# Swapping side chains in a minibinder for a HIRAN domain protein

The target was a bacterial HIRAN domain-containing protein, possibly just one domain of it. Its binding site lay mainly on beta strands, where hydrophobic side chains sat among acidic ones.

Target sequence: MGSTGSGNFSDYKRNIGNADQGGDSGQDRCSKAFNSSLEEVQTCQYFTNHGIVPPIGTEVHVNFIRPRLAVTDSNGFCIGYLPTSFNYLKACMDDNFNYEGIVSSSSNNPLPFVSVDIVHI

The starting minibinder, 71 residues long: GLILTDLAVITRPDHVWVRFRITYPDGSTRGGRYVRINADPDASLEAVVREAARKLARSLGASDVEIRLPN

Predicted starting complex, target first:
């Protein structure tokens, strides 16, 4: 599923149309699954502590760590940051959306790289 | 309809992550993202995979999908 880039499960005409009221695209964005590579992987706590990136299949969470959205492992160690184009998710999280995901690809060479598939729960 | 191949599954105690490669009616092919399915550890894999395909089809506006495993 991840090849649609910032793909979307925009859905929209669900029975719960009010869940995507108003700017349908505004509320729909909070519900859309997406794939993204992470920024600053080589300087984040996960890589600096382990010396390697997390393997494919590692579960992740999205947390706001001012001023960025951090992607962490289940122990809370930062793996990297979402690009700032995803900063709209902060408002979604203030609106009680929670995001989990999974490492979809990663490699240590030539530079540490991690990408994740993220869904709301 | 969509054709789904190249199944990847990651099982957890109360959910499963499922990913396919997607071939669209125009012949284009793309890797899909992982879909998360709530399921207890006793759920059959076939049931979970079919639910994931159904969820994916709804999200893409497709009326039918064909699961083509295994390659």
């Amino acid at each position: 599923m991840g090849s649609t880039g910032s793909g979307n499960f925009s859905d929209y005409k669900r029975n719960i149309g009010n869940a995507d009221q108003g700017g349908d695209s505004g509320q729909d964005r909070c519900s859309k699954a997406f794939n993204s590579s992470l920024e600053e992987v080589q300087t984040c706590q996960y890589f600096t502590n382990h010396g390697i990136v997390p393997p494919i299949g590692t579960e992740v969470h999205v947390n706001f760590i001012r001023p960025r959205l951090a992607v962490t492992d289940s122990n809370g160690f930062c793996i990297g940051y979402l690009p700032t184009s995803f900063n709209y998710l902060k408002a979604c999280m203030d609106d009680n959306f929670n995001y989990e995901g999974i490492v979809s690809s990663s490699s240590n060479n030539p530079l540490p790289f991690v990408s994740v598939d993220i869904v709301h729960i | 309809g969509l054709i789904l191949t190249d199944l990847a599954v990651i099982t957890r105690p109360d959910h499963v992550w499922v990913r396919f490669r997607i071939t669209y009616p125009d012949g284009s092919t793309r890797g899909g993202r992982y879909v998360r399915i709530n399921a207890d550890p006793d759920a059959s894999l076939e049931a979970v995979v079919r639910e994931a395909a159904r969820k994916l089809a709804r999200s893409l506006g497709a009326s039918d999908v064909e699961i083509r495993l295994p390659n």

All structures and outcomes here came from computed predictions rather than measurements.

In the starting model, binder Ile10, Trp17 and Tyr34 gathered around target Ile102, while binder Arg12, His15 and Trp17 made polar contacts with target Glu59. Binder Arg33 lay against target Asp117, and binder Arg36 paired with target Glu100. Every swap below was made in the binder, on the running best.

## Lys12, Val30 and Pro33

With arginine 12 to lysine, arginine 30 to valine and arginine 33 to proline, predicted affinity was lower than for the starting design. Arg12 had formed a salt bridge with target Glu59, and the loop residue Arg33 had rested on target Ala33, Phe34, Asn35 and Asp117. The mutant could not be placed reliably, leaving its contacts unknown.

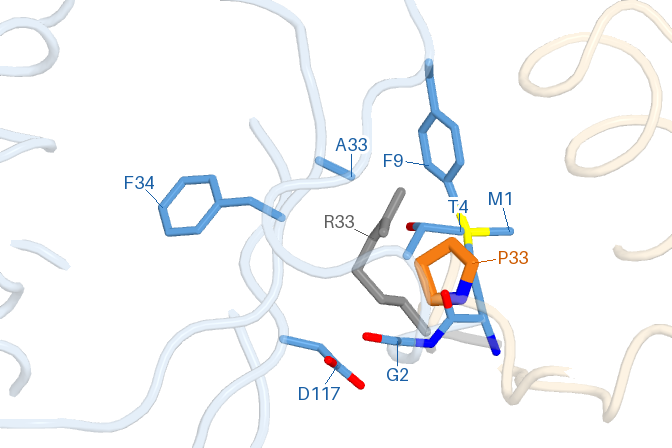
Arginine 33 (gray) to proline (orange), overlaid on the earlier pose, with target Ala33, Phe34 and Asp117 in blue. The close-ups each come from a single predicted structure, whose polar contacts are dashed; the text goes by what most predictions agree on, which may be fewer bonds.

## Val22 and Trp34

The mutant combining isoleucine 22 to valine and tyrosine 34 to tryptophan seemed, in the model, to bind less strongly. Trp34 kept tyrosine's contacts with target Ile102 and Asp117, but the binder shifted and its Arg12 lost packing against target Glu59. Position 22 made no consistent contact either way.

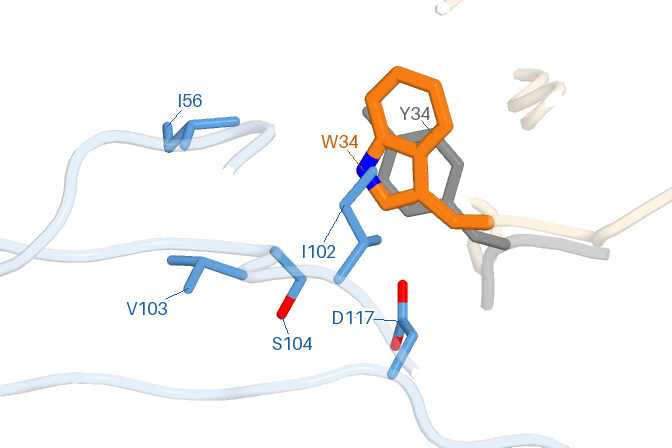
Tyrosine 34 to tryptophan, beside target Ile56, Ile102 and Asp117.

## Arg15, Glu30 and Phe34

Changing histidine 15 to arginine, arginine 30 to glutamate and tyrosine 34 to phenylalanine left predicted binding about unchanged. Arg15 replaced a hydrogen bond to target Glu59 with a salt bridge, and Phe34 added contacts with target Ile56 and Ser104. Binder Arg12 and Arg33 lost some packing as the pose moved, perhaps offsetting those gains. The swaps were not kept.

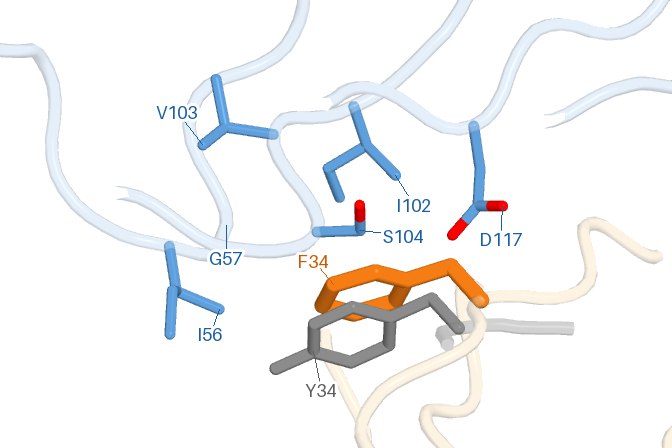
Tyrosine 34 to phenylalanine, with target Ile56, Ile102, Ser104 and Asp117.

## Arg10, Lys30 and Phe56

The mutant with isoleucine 10 to arginine, arginine 30 to lysine and leucine 56 to phenylalanine was modelled as a severely compromised binder, without a dependable pose. Of the replaced residues, only Ile10 had steadily touched the target, at Ile102. A charge may suit that hydrophobic spot poorly, though this swap was not isolated.

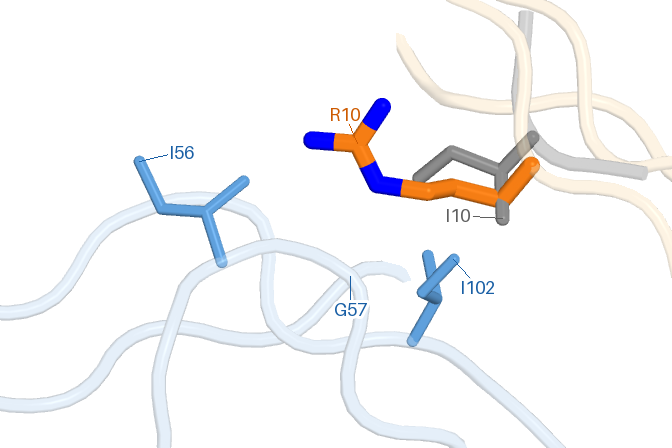
Isoleucine 10 to arginine, near target Ile56, Gly57 and Ile102.

## Gln19 and Trp34

Together, arginine 19 to glutamine and tyrosine 34 to tryptophan were predicted to be highly detrimental to binding. Arg19 had only grazed target Ser104, whereas Tyr34 had leaned on target Ile102 and Asp117. The new arrangement was uncertain, but another setback involving Trp34 suggested that its larger ring might fit awkwardly.

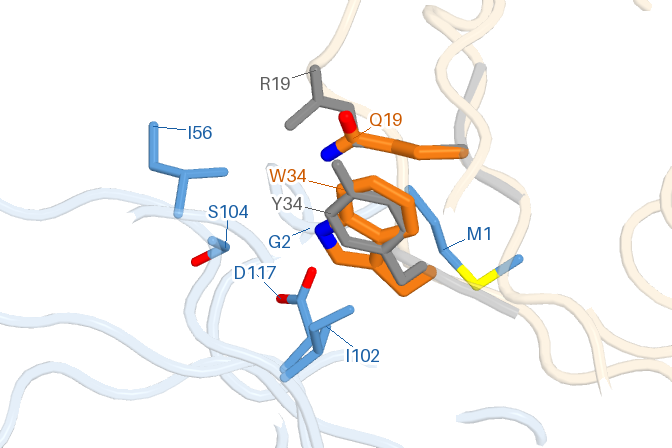
Tyrosine 34 to tryptophan and arginine 19 to glutamine, overlaid on the earlier pose near target Ile102, Ser104 and Asp117.

## Met17, Ala32 and Arg34

The binder was altered by tryptophan 17 to methionine, glycine 32 to alanine and tyrosine 34 to arginine. Its predicted grip loosened sharply, and no trustworthy pose emerged. Trp17 had covered target Gly101, Ile102 and Val119 while hydrogen bonding to target Glu59. Methionine offers neither a flat ring nor that donor, and Tyr34's ring disappeared too.

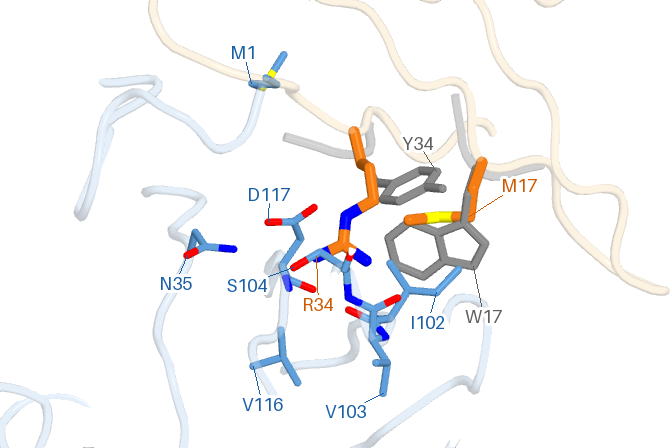
Tyrosine 34 to arginine and tryptophan 17 to methionine, overlaid on the earlier pose near target Ile102 and Asp117.

## Val20 and Ile24

For phenylalanine 20 to valine with tyrosine 24 to isoleucine, computed affinity was lower than for the running best. Neither strand residue had consistently met the target, and the mutant's placement was unclear, so contacts did not explain this result. The smaller side chains may have supported the binder's fold less well.

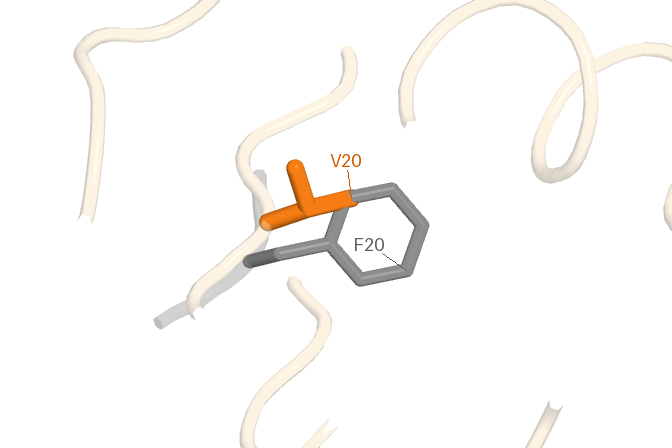
Phenylalanine 20 to valine, with no target residue close enough to draw.

## Leu17, Asp31 and Trp34

With tryptophan 17 to leucine, glycine 31 to aspartate and tyrosine 34 to tryptophan, the modelled mutant appeared to bind far less strongly. Its contacts could not be assigned. Leucine is hydrophobic but cannot reproduce Trp17's hydrogen bond to target Glu59, and the other swaps may have added to the cost.

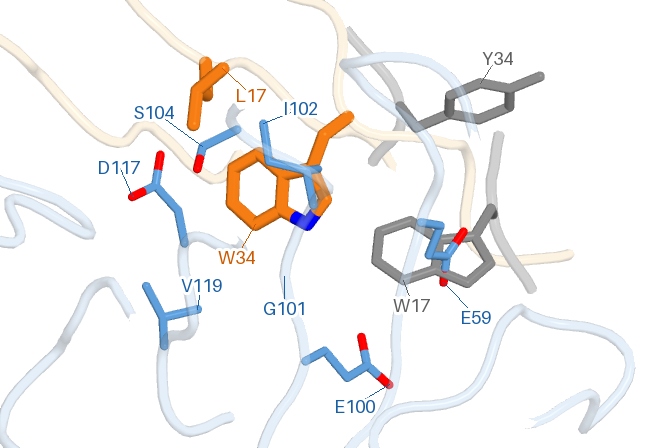
Tyrosine 34 to tryptophan and tryptophan 17 to leucine, with target Glu59, Ile102 and Asp117.

## Met15, His33 and Lys36

The mutant carrying histidine 15 to methionine, arginine 33 to histidine and arginine 36 to lysine showed greatly reduced predicted binding and no settled pose. Methionine removed the group that had hydrogen bonded to target Glu59, and histidine shortened position 33. Lysine kept Arg36's charge, though not the flat, forked tip that had met target Glu100.

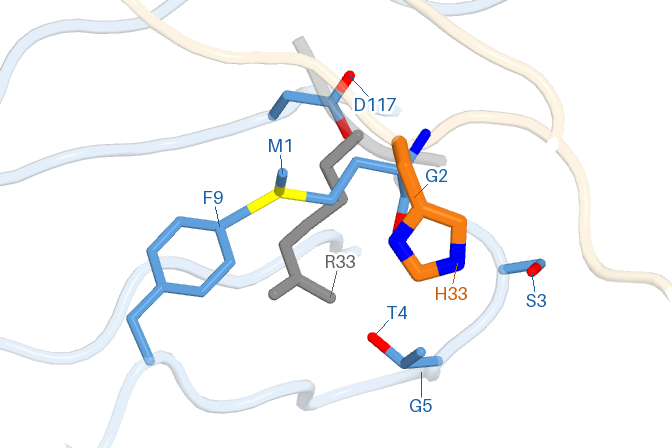
Arginine 33 to histidine, overlaid on the earlier pose near target Phe9 and Asp117.

## Leu10, Glu33 and Gly36

Isoleucine 10 to leucine, arginine 33 to glutamate and arginine 36 to glycine gave a badly compromised binder in the prediction. Its position was unresolved, but glycine could not supply Arg36's salt bridge, and glutamate would plausibly be repelled by target Asp117.

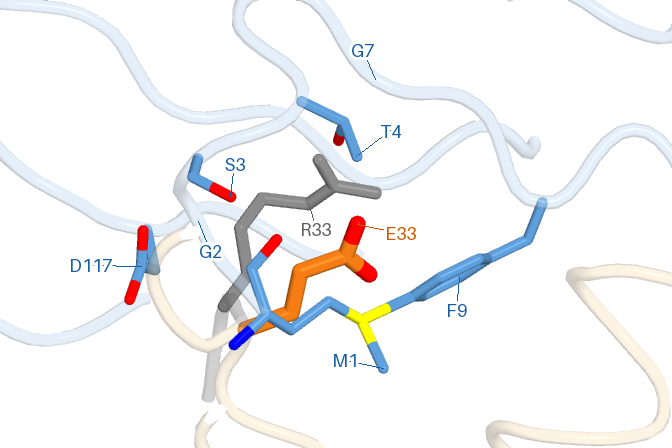
Arginine 33 to glutamate, overlaid on the earlier pose near target Thr4, Phe9 and Asp117.

## Leu33 and Met59

Applied to this binder, arginine 33 to leucine and serine 59 to methionine were predicted to be very harmful to binding. No reliable complex resulted. Binder Ser59, on the helix, had lacked steady target contact, so suspicion fell more on losing Arg33's reach and charge beside target Asn35 and Asp117, without proof.

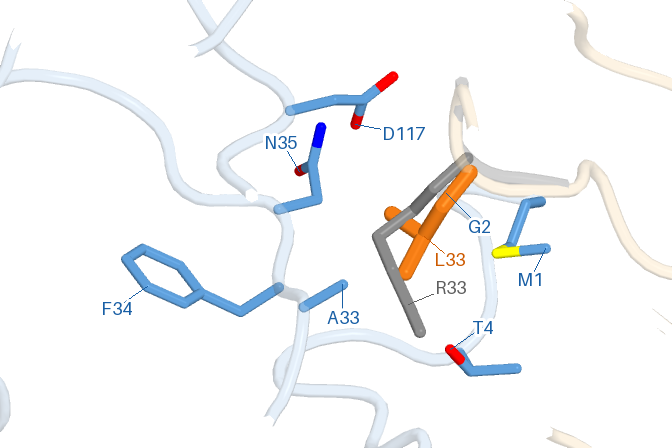
Arginine 33 to leucine, overlaid on the earlier pose near target Phe34, Asn35 and Asp117.

## Ala19, Val22 and Tyr36

This mutant changed arginine 19 to alanine, isoleucine 22 to valine and arginine 36 to tyrosine. Its computed grip was much looser and its pose doubtful. Arg36 had been the most engaged of these residues, lying across target Val119 and Ile121 and pairing with target Glu100. Tyrosine can offer packing but no positive charge.

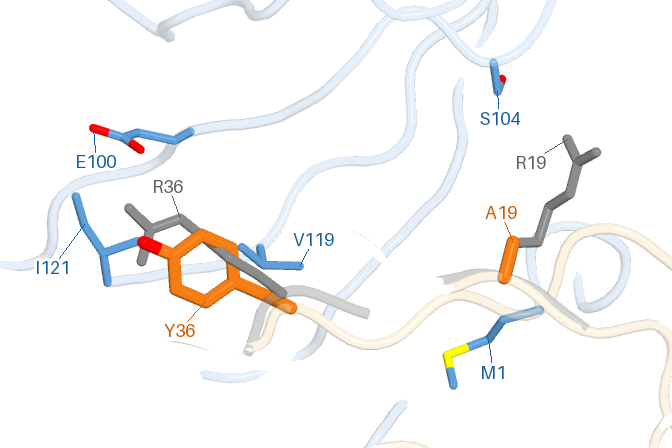
Arginine 36 to tyrosine and arginine 19 to alanine, overlaid on the earlier pose near target Glu100, Ser104 and Val119.

## Met8 and Phe34

With alanine 8 to methionine and tyrosine 34 to phenylalanine, predicted affinity was higher, and this mutant became the running best. Met8 reached from its strand to brush target Ile56. Phe34 kept the backbone hydrogen bond to target Asp117 and extended the ring's packing to target Ile56 and Ser104. In the shifted pose, binder Arg19 hydrogen bonded to the backbone of target Ser104.

Dropping tyrosine's hydroxyl may suit this hydrophobic patch. However, Phe34 had also appeared in a neutral mutant, so neither swap could take sole credit.

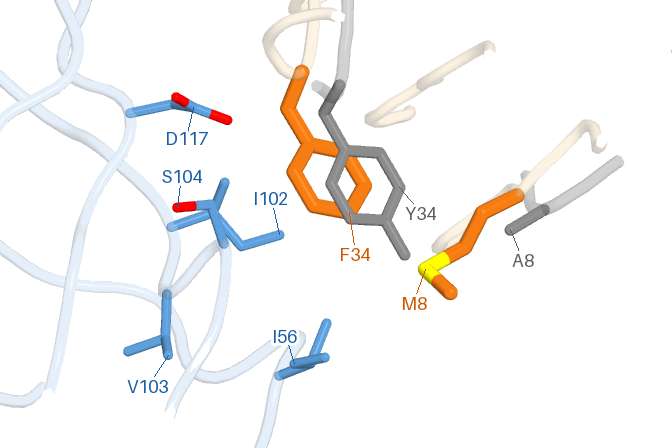
Tyrosine 34 to phenylalanine and alanine 8 to methionine, beside target Ile56, Ile102 and Ser104.

## Phe2, Ala36 and Ile66

Adding leucine 2 to phenylalanine, arginine 36 to alanine and glutamate 66 to isoleucine seemed to weaken modelled binding greatly against the new running best. Positions 2 and 66 had made no lasting target contact. The mutant's pose was uncertain, but alanine is too short to replace Arg36 against target Glu100, Val119 and Ile121.

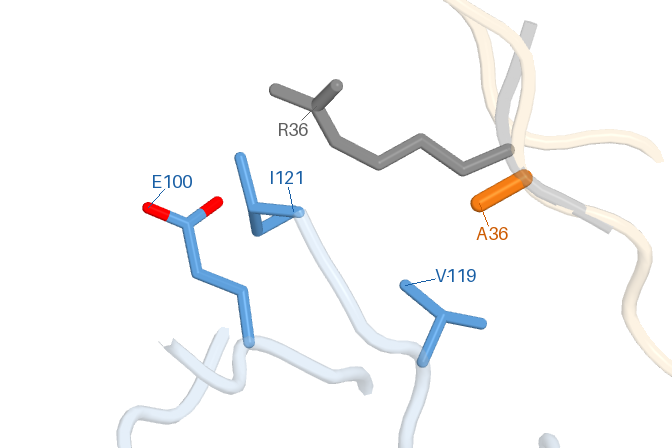
Arginine 36 to alanine, overlaid on the earlier pose near target Glu100, Val119 and Ile121.

## Glu33, Tyr36 and Leu59

The mutant with arginine 33 to glutamate, arginine 36 to tyrosine and serine 59 to leucine showed steeply reduced binding in the prediction, with no credible placement. It gave up the positive charges near target Asp117 and Glu100 and added a negative one, probably a poor match for that acidic surface.

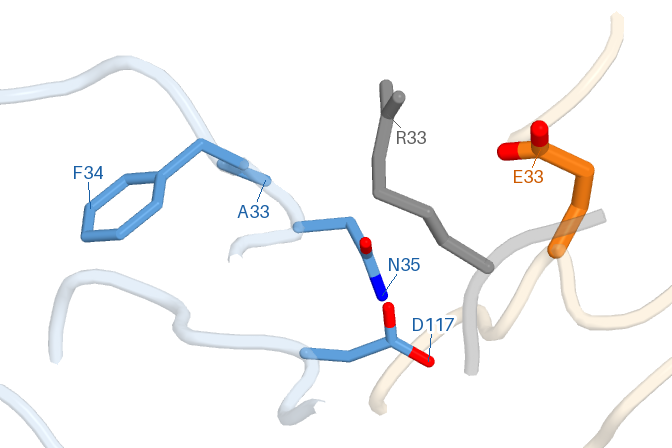
Arginine 33 to glutamate, overlaid on the earlier pose near target Phe34, Asn35 and Asp117.

## Glu30, Ile31 and Tyr56

The mutant combining arginine 30 to glutamate, glycine 31 to isoleucine and leucine 56 to tyrosine behaved as an improved binder in the model and became the running best. Glu30 lightly touched target Arg14, while Ile31 and Tyr56 made no steady target contact. As the pose moved, binder Arg33 gained packing on target Tyr12 and binder Asn38 on target Gly2, although binder Arg19 lost its hydrogen bond to target Ser104.

Isoleucine favors strands more than glycine does and may have steadied the sheet. Glutamate complements target Arg14 in charge, but it too had appeared in the neutral mutant, so the gain belonged to the combination.

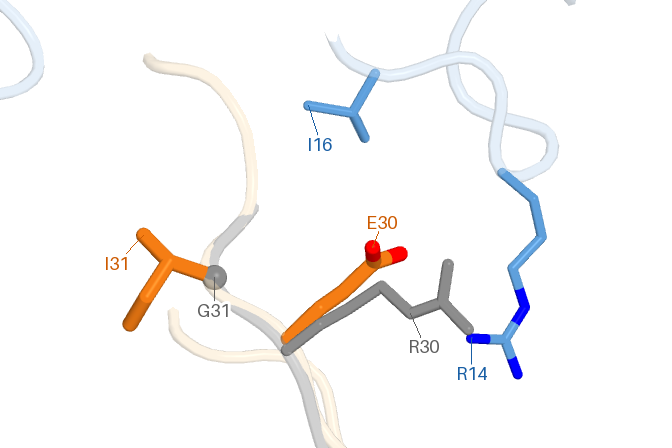
Arginine 30 to glutamate and glycine 31 to isoleucine near target Arg14 and Ile16, with the old binder overlaid on the new pose.

## Trp33 and Met58

Arginine 33 to tryptophan with arginine 58 to methionine was predicted to be strongly detrimental to binding. By now Arg33 formed a salt bridge with target Asp11 and lay against target Tyr12, Phe34, Asn35 and Asp117, whereas binder Arg58 had no regular target partner. The mutant could not be positioned with confidence, but an uncharged ring could not have kept that salt bridge.

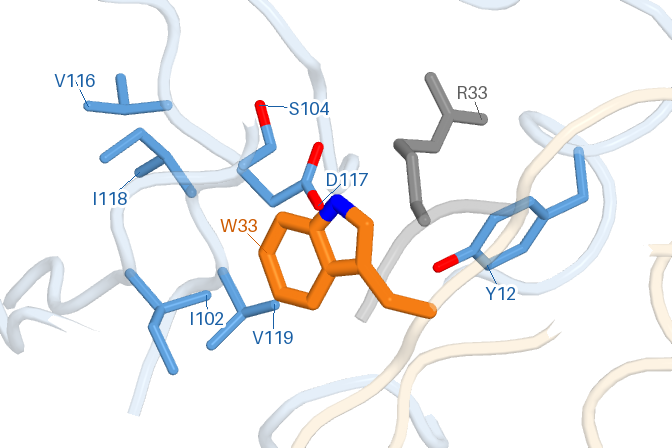
Arginine 33 to tryptophan, overlaid on the earlier pose near target Tyr12, Ile102 and Asp117.

## Tyr17 and Glu31

The binder was altered by tryptophan 17 to tyrosine and isoleucine 31 to glutamate, and its predicted grip loosened greatly. Tyr17 still touched target Glu59, Gly101 and Ile102, but its hydrogen bond moved from Glu59 to the Gly101 backbone, and it no longer covered target Val119. Glu31 made no steady target contact. The shifted binder regained contacts with target Ser104 while losing packing on target Tyr12 and Gly2. Either swap could have contributed.

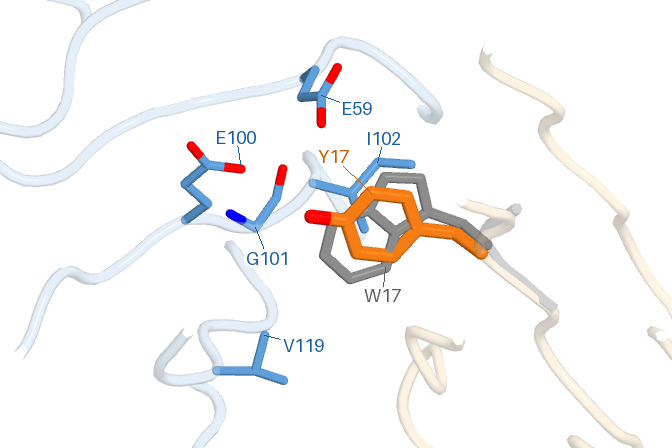
Tryptophan 17 to tyrosine, with target Glu59, Gly101, Ile102 and Val119.

## The overall best design

The best design carried alanine 8 to methionine, tyrosine 34 to phenylalanine, arginine 30 to glutamate, glycine 31 to isoleucine and leucine 56 to tyrosine. It was predicted to bind far better than the start, through a confidently modelled interface.

Final sequence: GLILTDLMVITRPDHVWVRFRITYPDGSTEIGRFVRINADPDASLEAVVREAARKYARSLGASDVEIRLPN

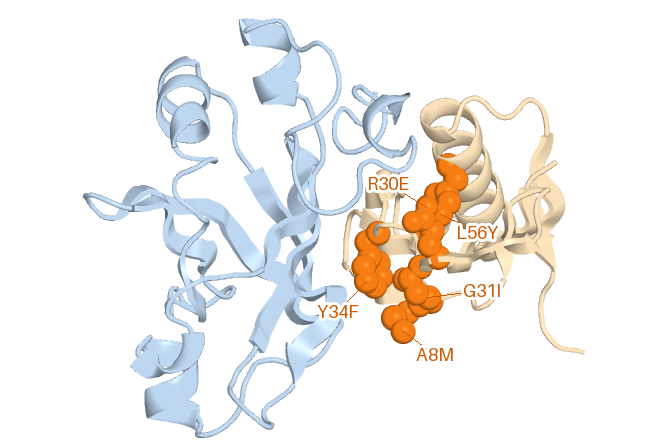
The final complex, with the target pale blue, the binder pale orange and side chains that differ from the start as orange spheres.

## What this target wants

The predictions favored hydrophobic cover over target Ile56, Ile102 and Val119, supplied by binder Met8, Ile10, Trp17 and Phe34. Tryptophan at 17 combined broad packing with a hydrogen bond, while position 34 suited a single aromatic ring, with its backbone bonded to target Asp117.

Around that patch, they favored positive charges and hydrogen bond donors facing the target's acids: binder Arg12 and His15 at target Glu59, binder Arg36 at target Glu100, and binder Arg33 by target Asp11 and Asp117. The best model also engaged the target's N-terminal stretch, including Phe9, Tyr12 and Arg14, through binder Tyr24, Lys55, Ser59 and Leu60.

The predictions argued against replacing binder Trp17, Arg33 or Arg36, putting arginine at position 10, or putting tryptophan or arginine at 34. Every mutant combined several swaps, so each of these preferences remained an inference.